Swaps in a minibinder against an ASCH domain-containing protein

Target, an ASCH domain-containing protein: MDIFGGDSLLVAITIYMYFIYSENEKGGGRKMKITKGFKLFQPWASHVVEGKLNFLVRSISTRYRGRVGVIATKGVDNVWLTKASEEEIKRIEDRVGVIGSVEIKDCIEVSSNEIEEKLIELAGKDYLDYYPKYLIPRKKGDEPIYIWVLENAREWEEPVKVEGGGILWSKLDLEEKD

Starting binder: MTKEEIKEILKKDKEYIPEEKVENAESIEVKSIRPALPRDPGAPIDEIVEVVIEIDGKKRTFWLYSYKGKYNGHDEIN

Backbone model:
């Protein structure tokens, strides 16, 4: 509270209004509410929140746009697991629950013969480093295929355990964490 | 999945359509039921139901997802 100066009442009212406005901004703007999350098997959940994987290739579409929680399941991709080092397994072993957030920027329909070109446009020629070829549909009969475009990933130091909810989308009542 | 179940699902998720407009929809039609791709990087989904709902003379399309007979999400398709 600033009580100095000739217009002290006006300054106090201004500071009070700014405080109320700032509290609303902090509740909505600076610490984002995470009200929705989607599930991923490991290690893809970790690759996403680490900012290494900025897309997903799926048979399902979404019109949702904005920030969502990334829910790492206890499930680990079984092909990846046969090739993973003990260190790689240890890094994801305790990363279960909401492990971070990411922004869904876009959802693009592609055909099986367009998908690799589109992924190179989105992620560069090294996209396979974080999303192996066996997850990318290549048969004409697998259409429609969707690329979920992700950005602004944030990894949380402490996972938050979650219970219940649907397999694809879960309702969350969380705030963005460090 | 029944027409009544679909209606209740869409009513609860007010993100897309206000509850009262879903309740008073002119029609709700299941257009197709198809299998999902077998190797999704996220949660398992084995079935996708396409639904068209008519509200105020306008048709909107949704995909409802399930796994082993249990609903696990939906989205509007544009």
């Amino acid at each position: 509270m600033d009580i100095f100066g000739g217009d002290s009442l006006l300054v106090a009212i201004t500071i009070y209004m700014y405080f109320i406005y700032s509290e609303n901004e902090k509740g909505g703007g600076r610490k984002m509410k995470i009200t929705k999350g989607f599930k991923l098997f490991q290690p893809w959940a970790s690759h996403v929140v680490e900012g290494k994987l900025n897309f997903l290739v799926r048979s399902i579409s979404t019109r949702y746009r904005g920030r969502v929680g990334v829910i790492a399941t206890k499930g680990v991709d079984n092909v990846w697991l046969t090739k993973a080092s003990e260190e790689e397994i240890k890094r994801i072993e305790d990363r279960v629950g909401v492990i971070g957030s990411v922004e869904i920027k876009d959802c693009i329909e592609v055909s099986s013969n367009e998908i690799e070109e589109k992924l190179i446009e989105l992620a560069g020629k090294d996209y396979l480093d974080y999303y192996p070829k066996y997850l990318i549909p290549r048969k004409k009969g697998d259409e429609p295929i969707y690329i979920w475009v992700l950005e602004n990933a944030r990894e949380w130091e402490e996972p938050v355990k979650v219970e219940g909810g649907g397999i694809l989308w879960s309702k969350l009542d969380l705030e963005e964490k460090d | 999945m029944t027409k009544e179940e679909i209606k209740e699902i869409l009513k609860k998720d007010k993100e897309y359509i206000p509850e009262e407009k879903v309740e008073n929809a002119e029609s709700i039609e299941v257009k197709s039921i198809r299998p999902a791709l077998p190797r999704d990087p996220g949660a398992p989904i084995d079935e996708i139901v396409e639904v068209v709902i008519e509200i105020d003379g306008k048709k909107r399309t949704f995909w409802l997802y399930s796994y082993k007979g249990k609903y696990n999400g939906h989205d509007e398709i544009n």

All structures and effects on binding here were computed, and none was measured in an experiment.

1. The first step was I9V+P44R+W63Q. Binder Ile9 had no steady target contact, Pro44 grazed target Phe41, and Trp63 lay against target Tyr146. Carrying these swaps, the binder was predicted to attach more firmly, and it became the incumbent. Arg44 packed on target Phe41, Gln63 hydrogen-bonded to the backbone of target Ser61, and Val9 made no lasting contact. Either new interaction could have helped.

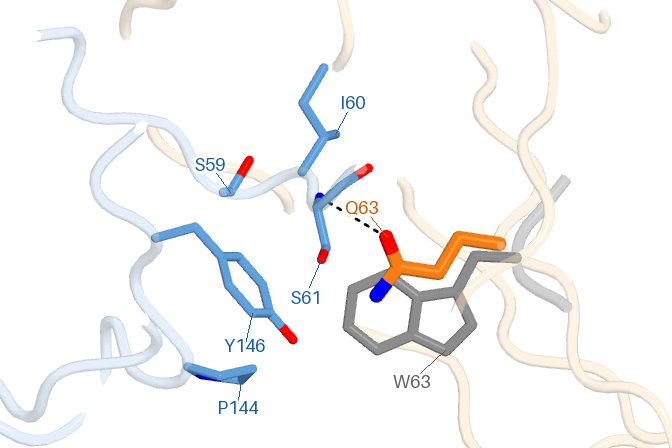
W63Q near target Ile60, Ser61 and Tyr146, with the old side chain gray, the new one orange and target residues blue. Only one of the repeated predictions is pictured each time, with dashes for its possible hydrogen bonds; a bond that most other predictions lack is treated as absent in the text.

2. Next came D40Y+A43S+Y65R. Binder Asp40 formed a salt bridge with target Arg58, Ala43 brushed target Phe41, Arg58 and Ile167, and Tyr65 packed on target Ile60 and Leu168. The prediction flagged a large affinity loss, so the incumbent stayed. The variant could not be placed reliably on the target. Removing a charge pair while putting arginine against a greasy patch was a plausible cause.

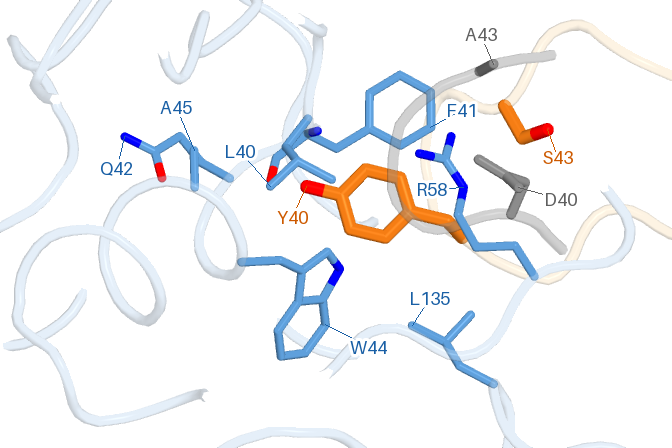
D40Y and A43S, laid onto the earlier pose, near target Phe41, Trp44 and Arg58.

3. L37N+D40L+G42S changed three residues in one binder loop. Leu37 rested on target Arg58, Ser59, Pro137 and Asp142, Asp40 paired with target Arg58, and Gly42 skimmed target residues 39 to 41 and Arg58. What these swaps did to predicted binding was weaken it severely, and they were dropped. No dependable pose emerged. The loop probably missed both its hydrophobic anchor and its negative charge.

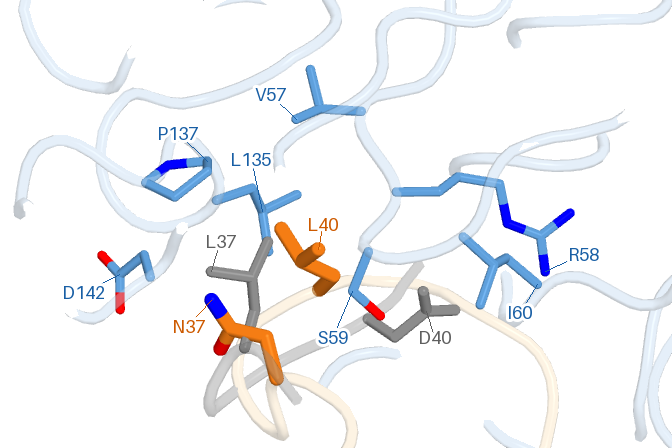
L37N and D40L near target Arg58, Ser59 and Pro137.

4. D40P+Y65D replaced the binder's partner for target Arg58 and the ring covering target Ile60 and Leu168. On the matter of this pair, predicted binding suffered badly, and the incumbent stood. The binding mode was uncertain. Proline cannot form a salt bridge and aspartate is costly to bury against aliphatic side chains, so either could have been responsible.

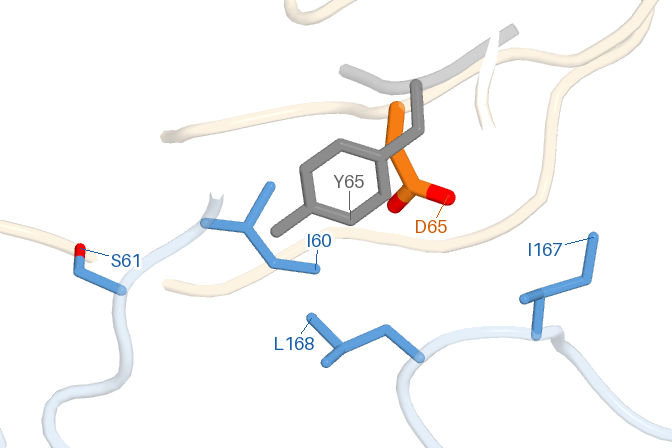
Y65D near target Ile60, Ile167 and Leu168.

5. D40V+A43Y altered binder Asp40, bridged to target Arg58, and Ala43, in light contact with target Phe41, Arg58 and Ile167. With these swaps, the modelled hold on the target loosened sharply, and neither was kept. There was no trustworthy pose to inspect. The missing acid was again a suspect, though tyrosine may also have crowded the loop.

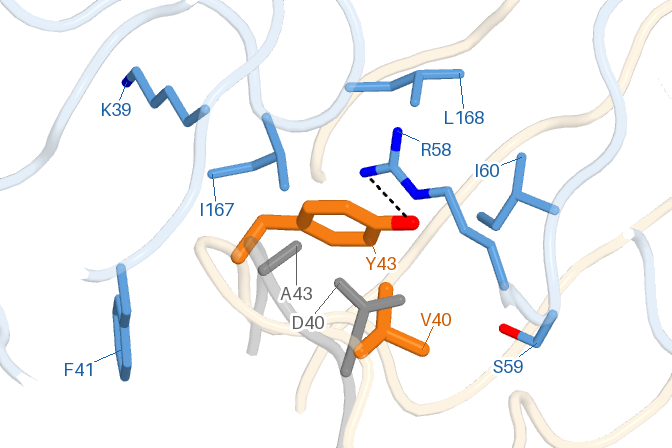
A43Y and D40V near target Phe41, Arg58 and Ile167.

6. In A36S+G42K, both original binder residues had only glancing contacts, Ala36 with target Ser59 and Gly42 with target Lys39, Leu40, Phe41 and Arg58. In terms of predicted binding, the variant was far inferior to the incumbent and was discarded. It found no convincing placement, even with Asp40 intact. Glycine may have allowed a tight turn, and lysine would have brought positive charge near two basic target residues.

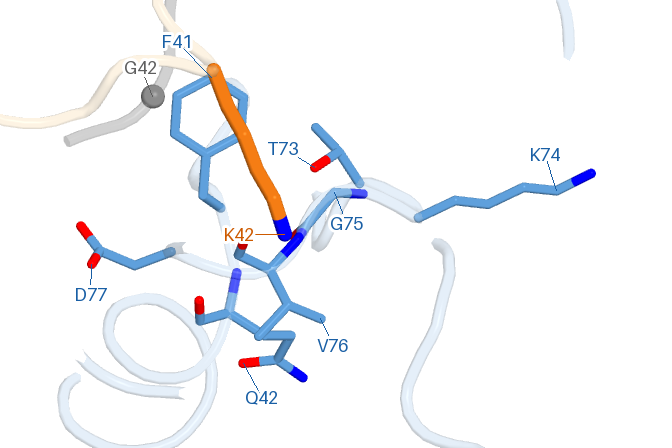
G42K, laid onto the earlier pose, near target Phe41, Lys74 and Asp77.

7. G73Q+H74N changed two neighbors in the binder's fourth strand, neither in steady contact with the target. Carrying them, the binder was expected to attach more firmly, and it took over as incumbent. Asn74 hydrogen-bonded to the backbone of target Ser61, while Gln73 stayed off the interface. Binder Leu37 shifted from target Asp142 toward Val57 and Ile145, and binder Tyr65 traded target Ile60 for Ile167. A short amide reaching the target backbone was the likeliest benefit, although it was not tested alone.

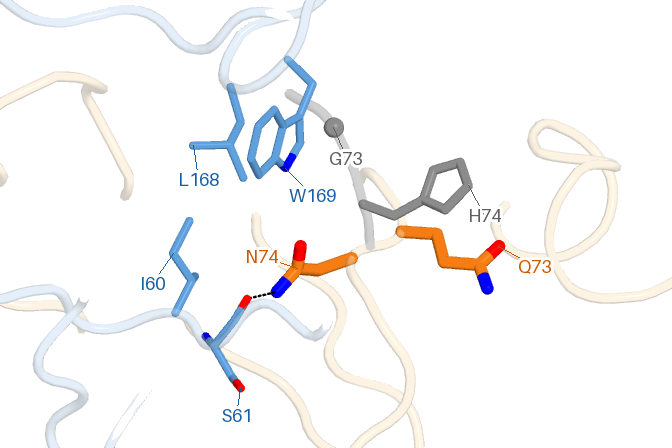
H74N and G73Q near target Ile60, Ser61, Leu168 and Trp169.

8. R34V+A43W involved binder Arg34, which lay on target Pro144, and Ala43, which only grazed target Phe41, Arg58 and Ile167. The calculation flagged a steep affinity loss, leaving the incumbent in place. Trp43 packed on target Arg58, Ile60, Trp148, Ile167 and Leu168, but Val34 scarcely reached Pro144. Binder Leu37 also lost its backbone hydrogen bond to target Ser59. The bulky ring may have gained its contacts by displacing the rest of the loop.

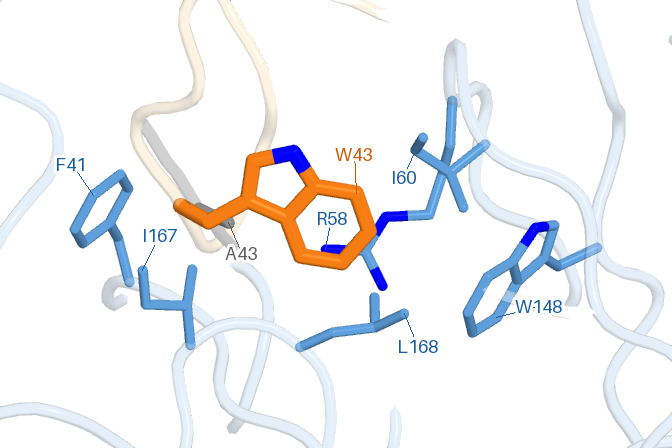
A43W near target Arg58, Ile60, Trp148, Ile167 and Leu168.

9. Before D40T+I45L+E76A, binder Asp40 and Glu76 formed salt bridges with target Arg58 and Arg63 respectively, and Ile45 packed on target Ile60. What the swaps did to computed binding was weaken it, so they were set aside. Leu45 still met Ile60, Thr40 only brushed target Phe41 and Leu135, and Ala76 lost steady contact. The two missing bridges probably explained the decline. Still, a pose survived, so Asp40 was not strictly required for one.

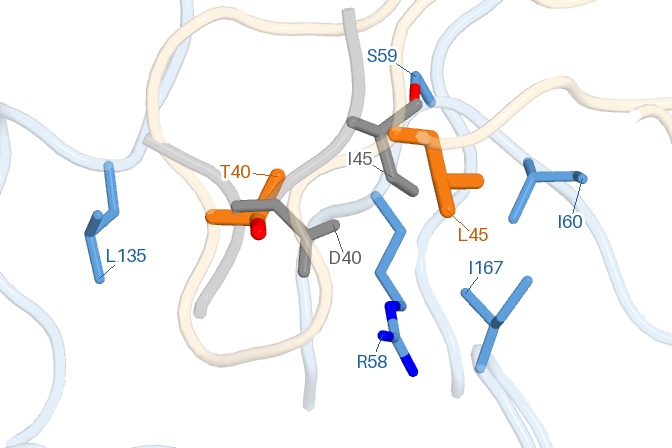
D40T and I45L near target Arg58, Ile60 and Leu135.

10. A43W+Q63T replaced binder Ala43, with its faint contacts around target Arg58, and Gln63, which packed on target Ile60 and bonded to the Ser61 backbone. On the matter of these swaps, modelled binding suffered heavily, and the incumbent remained. Trp43 again packed broadly, on target Arg58, Ile60, Ile167 and Leu168. Thr63 made no bond to Ser61, presumably being too short. Tryptophan's extra packing had now twice failed to offset whatever was lost.

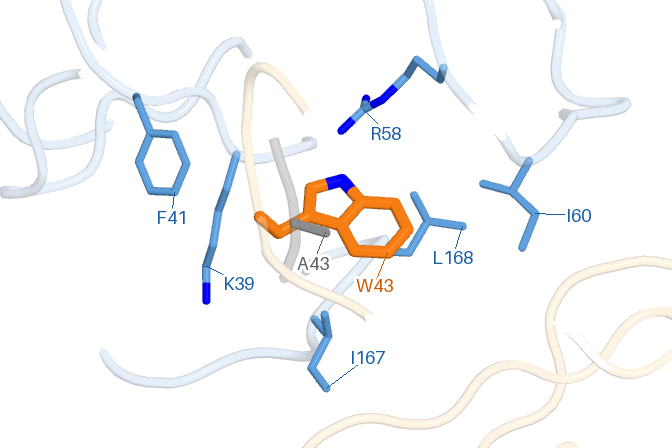
A43W, with the old binder laid onto the new pose, near target Arg58, Ile60, Ile167 and Leu168.

11. I17L+R44P+N78Q included a return to the starting proline. Binder Ile17 had no stable contact, Arg44 rested on target Phe41, and Asn78 grazed target Arg63. The predicted hold loosened, and the swaps were not retained. Pro44 packed on target Ile167 in place of Phe41, while Leu17 and Gln78 made no steady contact. Together with step 1, this suggested that arginine's long side chain was useful against the phenyl ring.

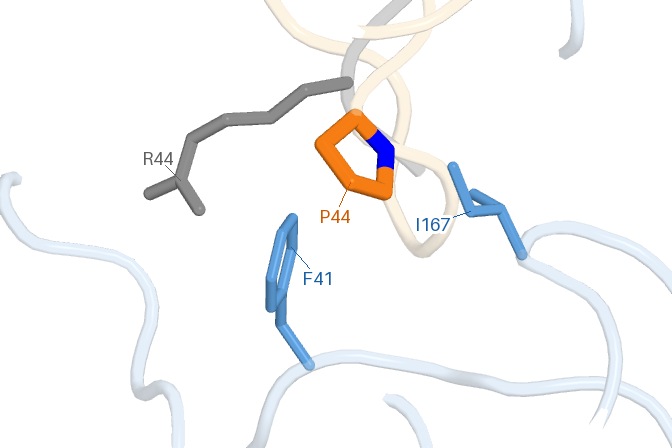
R44P near target Phe41 and Ile167.

12. Q63M+E76P replaced binder Gln63, which engaged target Ile60 and Ser61, and Glu76, which held target Arg63 through a salt bridge and a backbone hydrogen bond. In terms of expected binding, the result was far inferior to the incumbent, which stayed. Met63 packed on target Tyr146, as the original tryptophan had, and Pro76 hardly met Arg63. Methionine lacks glutamine's amide, and proline has neither a charge nor a backbone NH, so lost polar pairing was the likely cost.

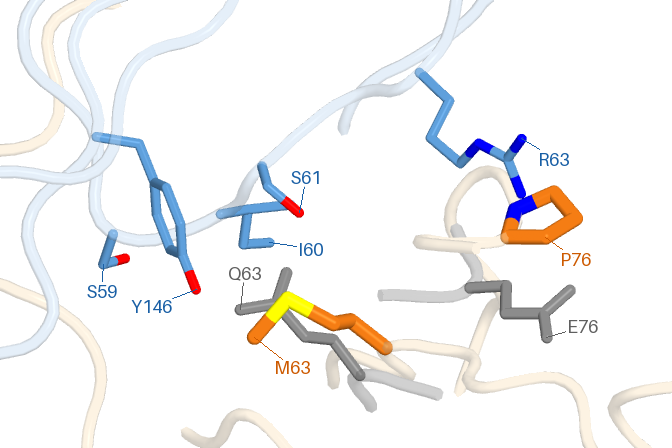
Q63M and E76P near target Ser61, Arg63 and Tyr146.

13. Q63E+N78H changed binder Gln63, bonded to the target Ser61 backbone, and Asn78, at the fringe of target Arg63. Carrying this pair, the binder was predicted to attach much less firmly, and the variant was dropped. Glu63 only skimmed target Ile60 and Ser61, and His78 remained marginal. Glutamate has glutamine's shape but cannot normally donate a hydrogen bond, which suggested that the amide mattered.

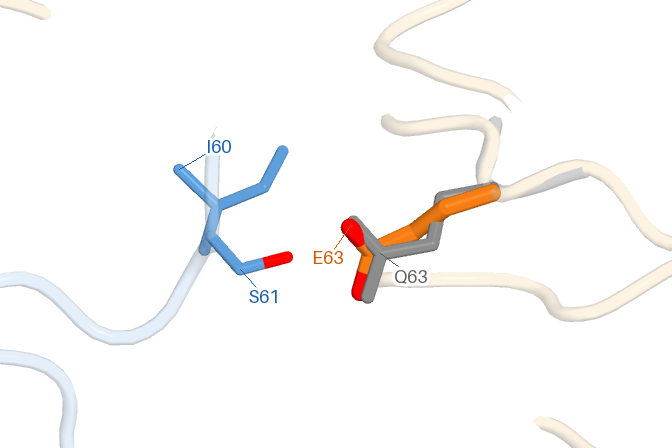
Q63E, with the old binder laid onto the new pose, near target Ile60 and Ser61.

14. Ahead of L37W+G42E+E50M, binder Leu37 nestled among target Val57, Arg58, Pro137 and Ile145. Gly42 lightly touched the area around target Phe41, and Glu50 grazed target Pro144 and Tyr146. The model flagged a major affinity loss, so the incumbent carried on. No credible pose was found. Tryptophan may have been too large for the leucine's niche, and this was another loss of pose accompanying a side chain at binder position 42.

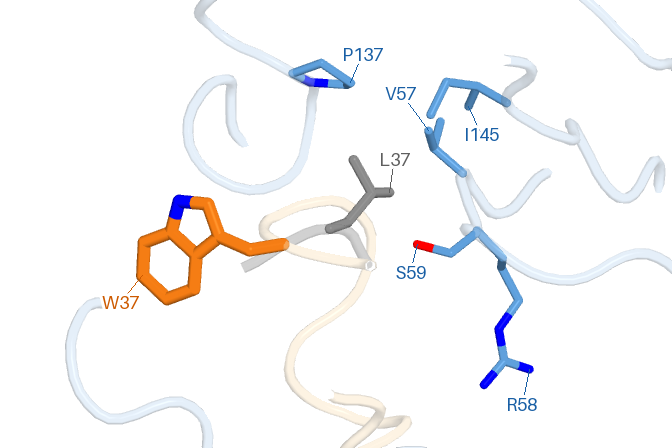
L37W, laid onto the earlier pose, near target Val57, Arg58, Pro137 and Ile145.

15. K14N+E23D concerned a binder loop residue and a helix residue, neither with a steady target contact. What they did to predicted binding was strengthen it, giving a new incumbent. Asn14 and Asp23 also stayed clear of the target. Binder Arg34 gained a hydrogen bond to the target Ser59 backbone, and binder Leu37 moved from target Val57 and Ile145 to Asp142. Similar shifts had appeared in weaker variants, so the contacts did not explain the gain.

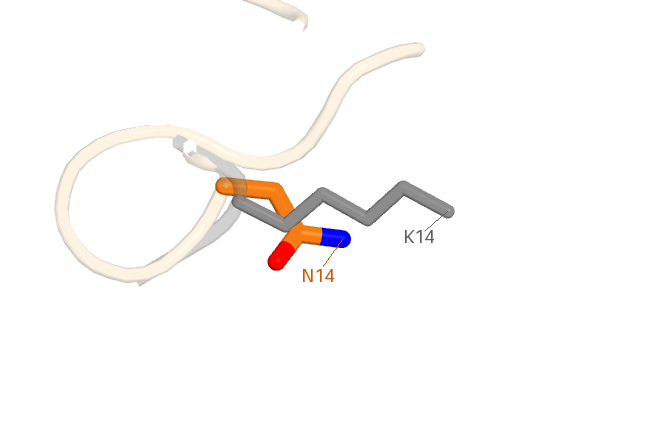
K14N, with no target residue close enough to be drawn.

16. P38E+I55V+K58E changed three binder residues without lasting target contacts. On the matter of these swaps, computed binding improved, and the variant became the incumbent. None of the new residues engaged the target directly. Binder Asp40 added packing on target Arg58 and binder Leu37 returned to target Val57 and Ile145, while binder Glu15 lost its salt bridge to target Lys36. A more negative binder may have suited this basic surface, but the contacts gave no clear reason.

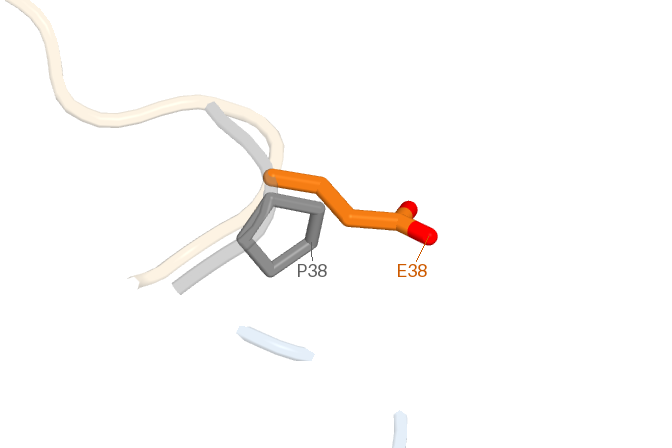
P38E, with no target residue near enough to be shown.

The best design combined steps 1, 7, 15 and 16. It had a confidently modelled interface and was predicted to bind far better than the starting binder.

Final binder: MTKEEIKEVLKKDNEYIPEEKVDNAESIEVKSIRPALERDPGARIDEIVEVVIEVDGEKRTFQLYSYKGKYNQNDEIN

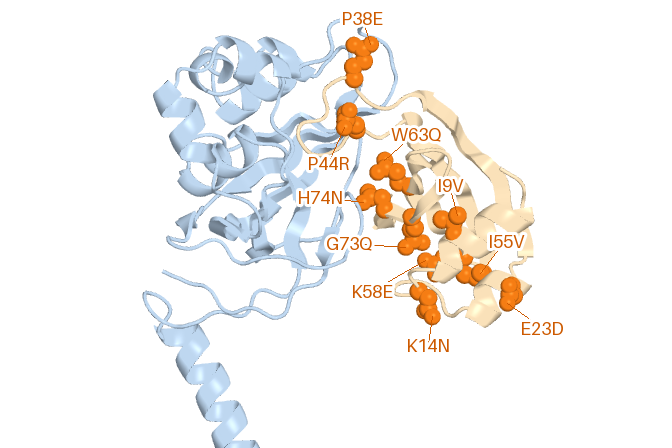
The whole final complex, with the target pale blue, the binder pale orange and side chains that differ from the start as orange spheres.

The predictions favored a binder with a compact central loop. That meant a medium-sized hydrophobe at Leu37 against target Val57, Pro137 and Ile145, an acid at Asp40 for target Arg58, small residues at Gly42 and Ala43, and a long side chain at Arg44 over target Phe41. Binder Arg39, paired with target Asp77, and binder Pro41, on target Leu40 and Trp44, also carried the interface but were never varied.

Along the binder's strands, the predictions favored neutral amides at Gln63 and Asn74 for the target Ser61 backbone, an aromatic ring at Tyr65 over target Ile167 and Leu168, and an acid at Glu76 for target Arg63. Binder Arg34 lay on target Pro144, and the untested Asp75 hydrogen-bonded to target Thr62.

The changes to avoid, by these predictions, were removing the acids at binder positions 40 and 76, adding bulk at 37, 42 or 43, putting charge at 65, and giving up the amide at 63. Every step combined several swaps, so each of these preferences remained an inference.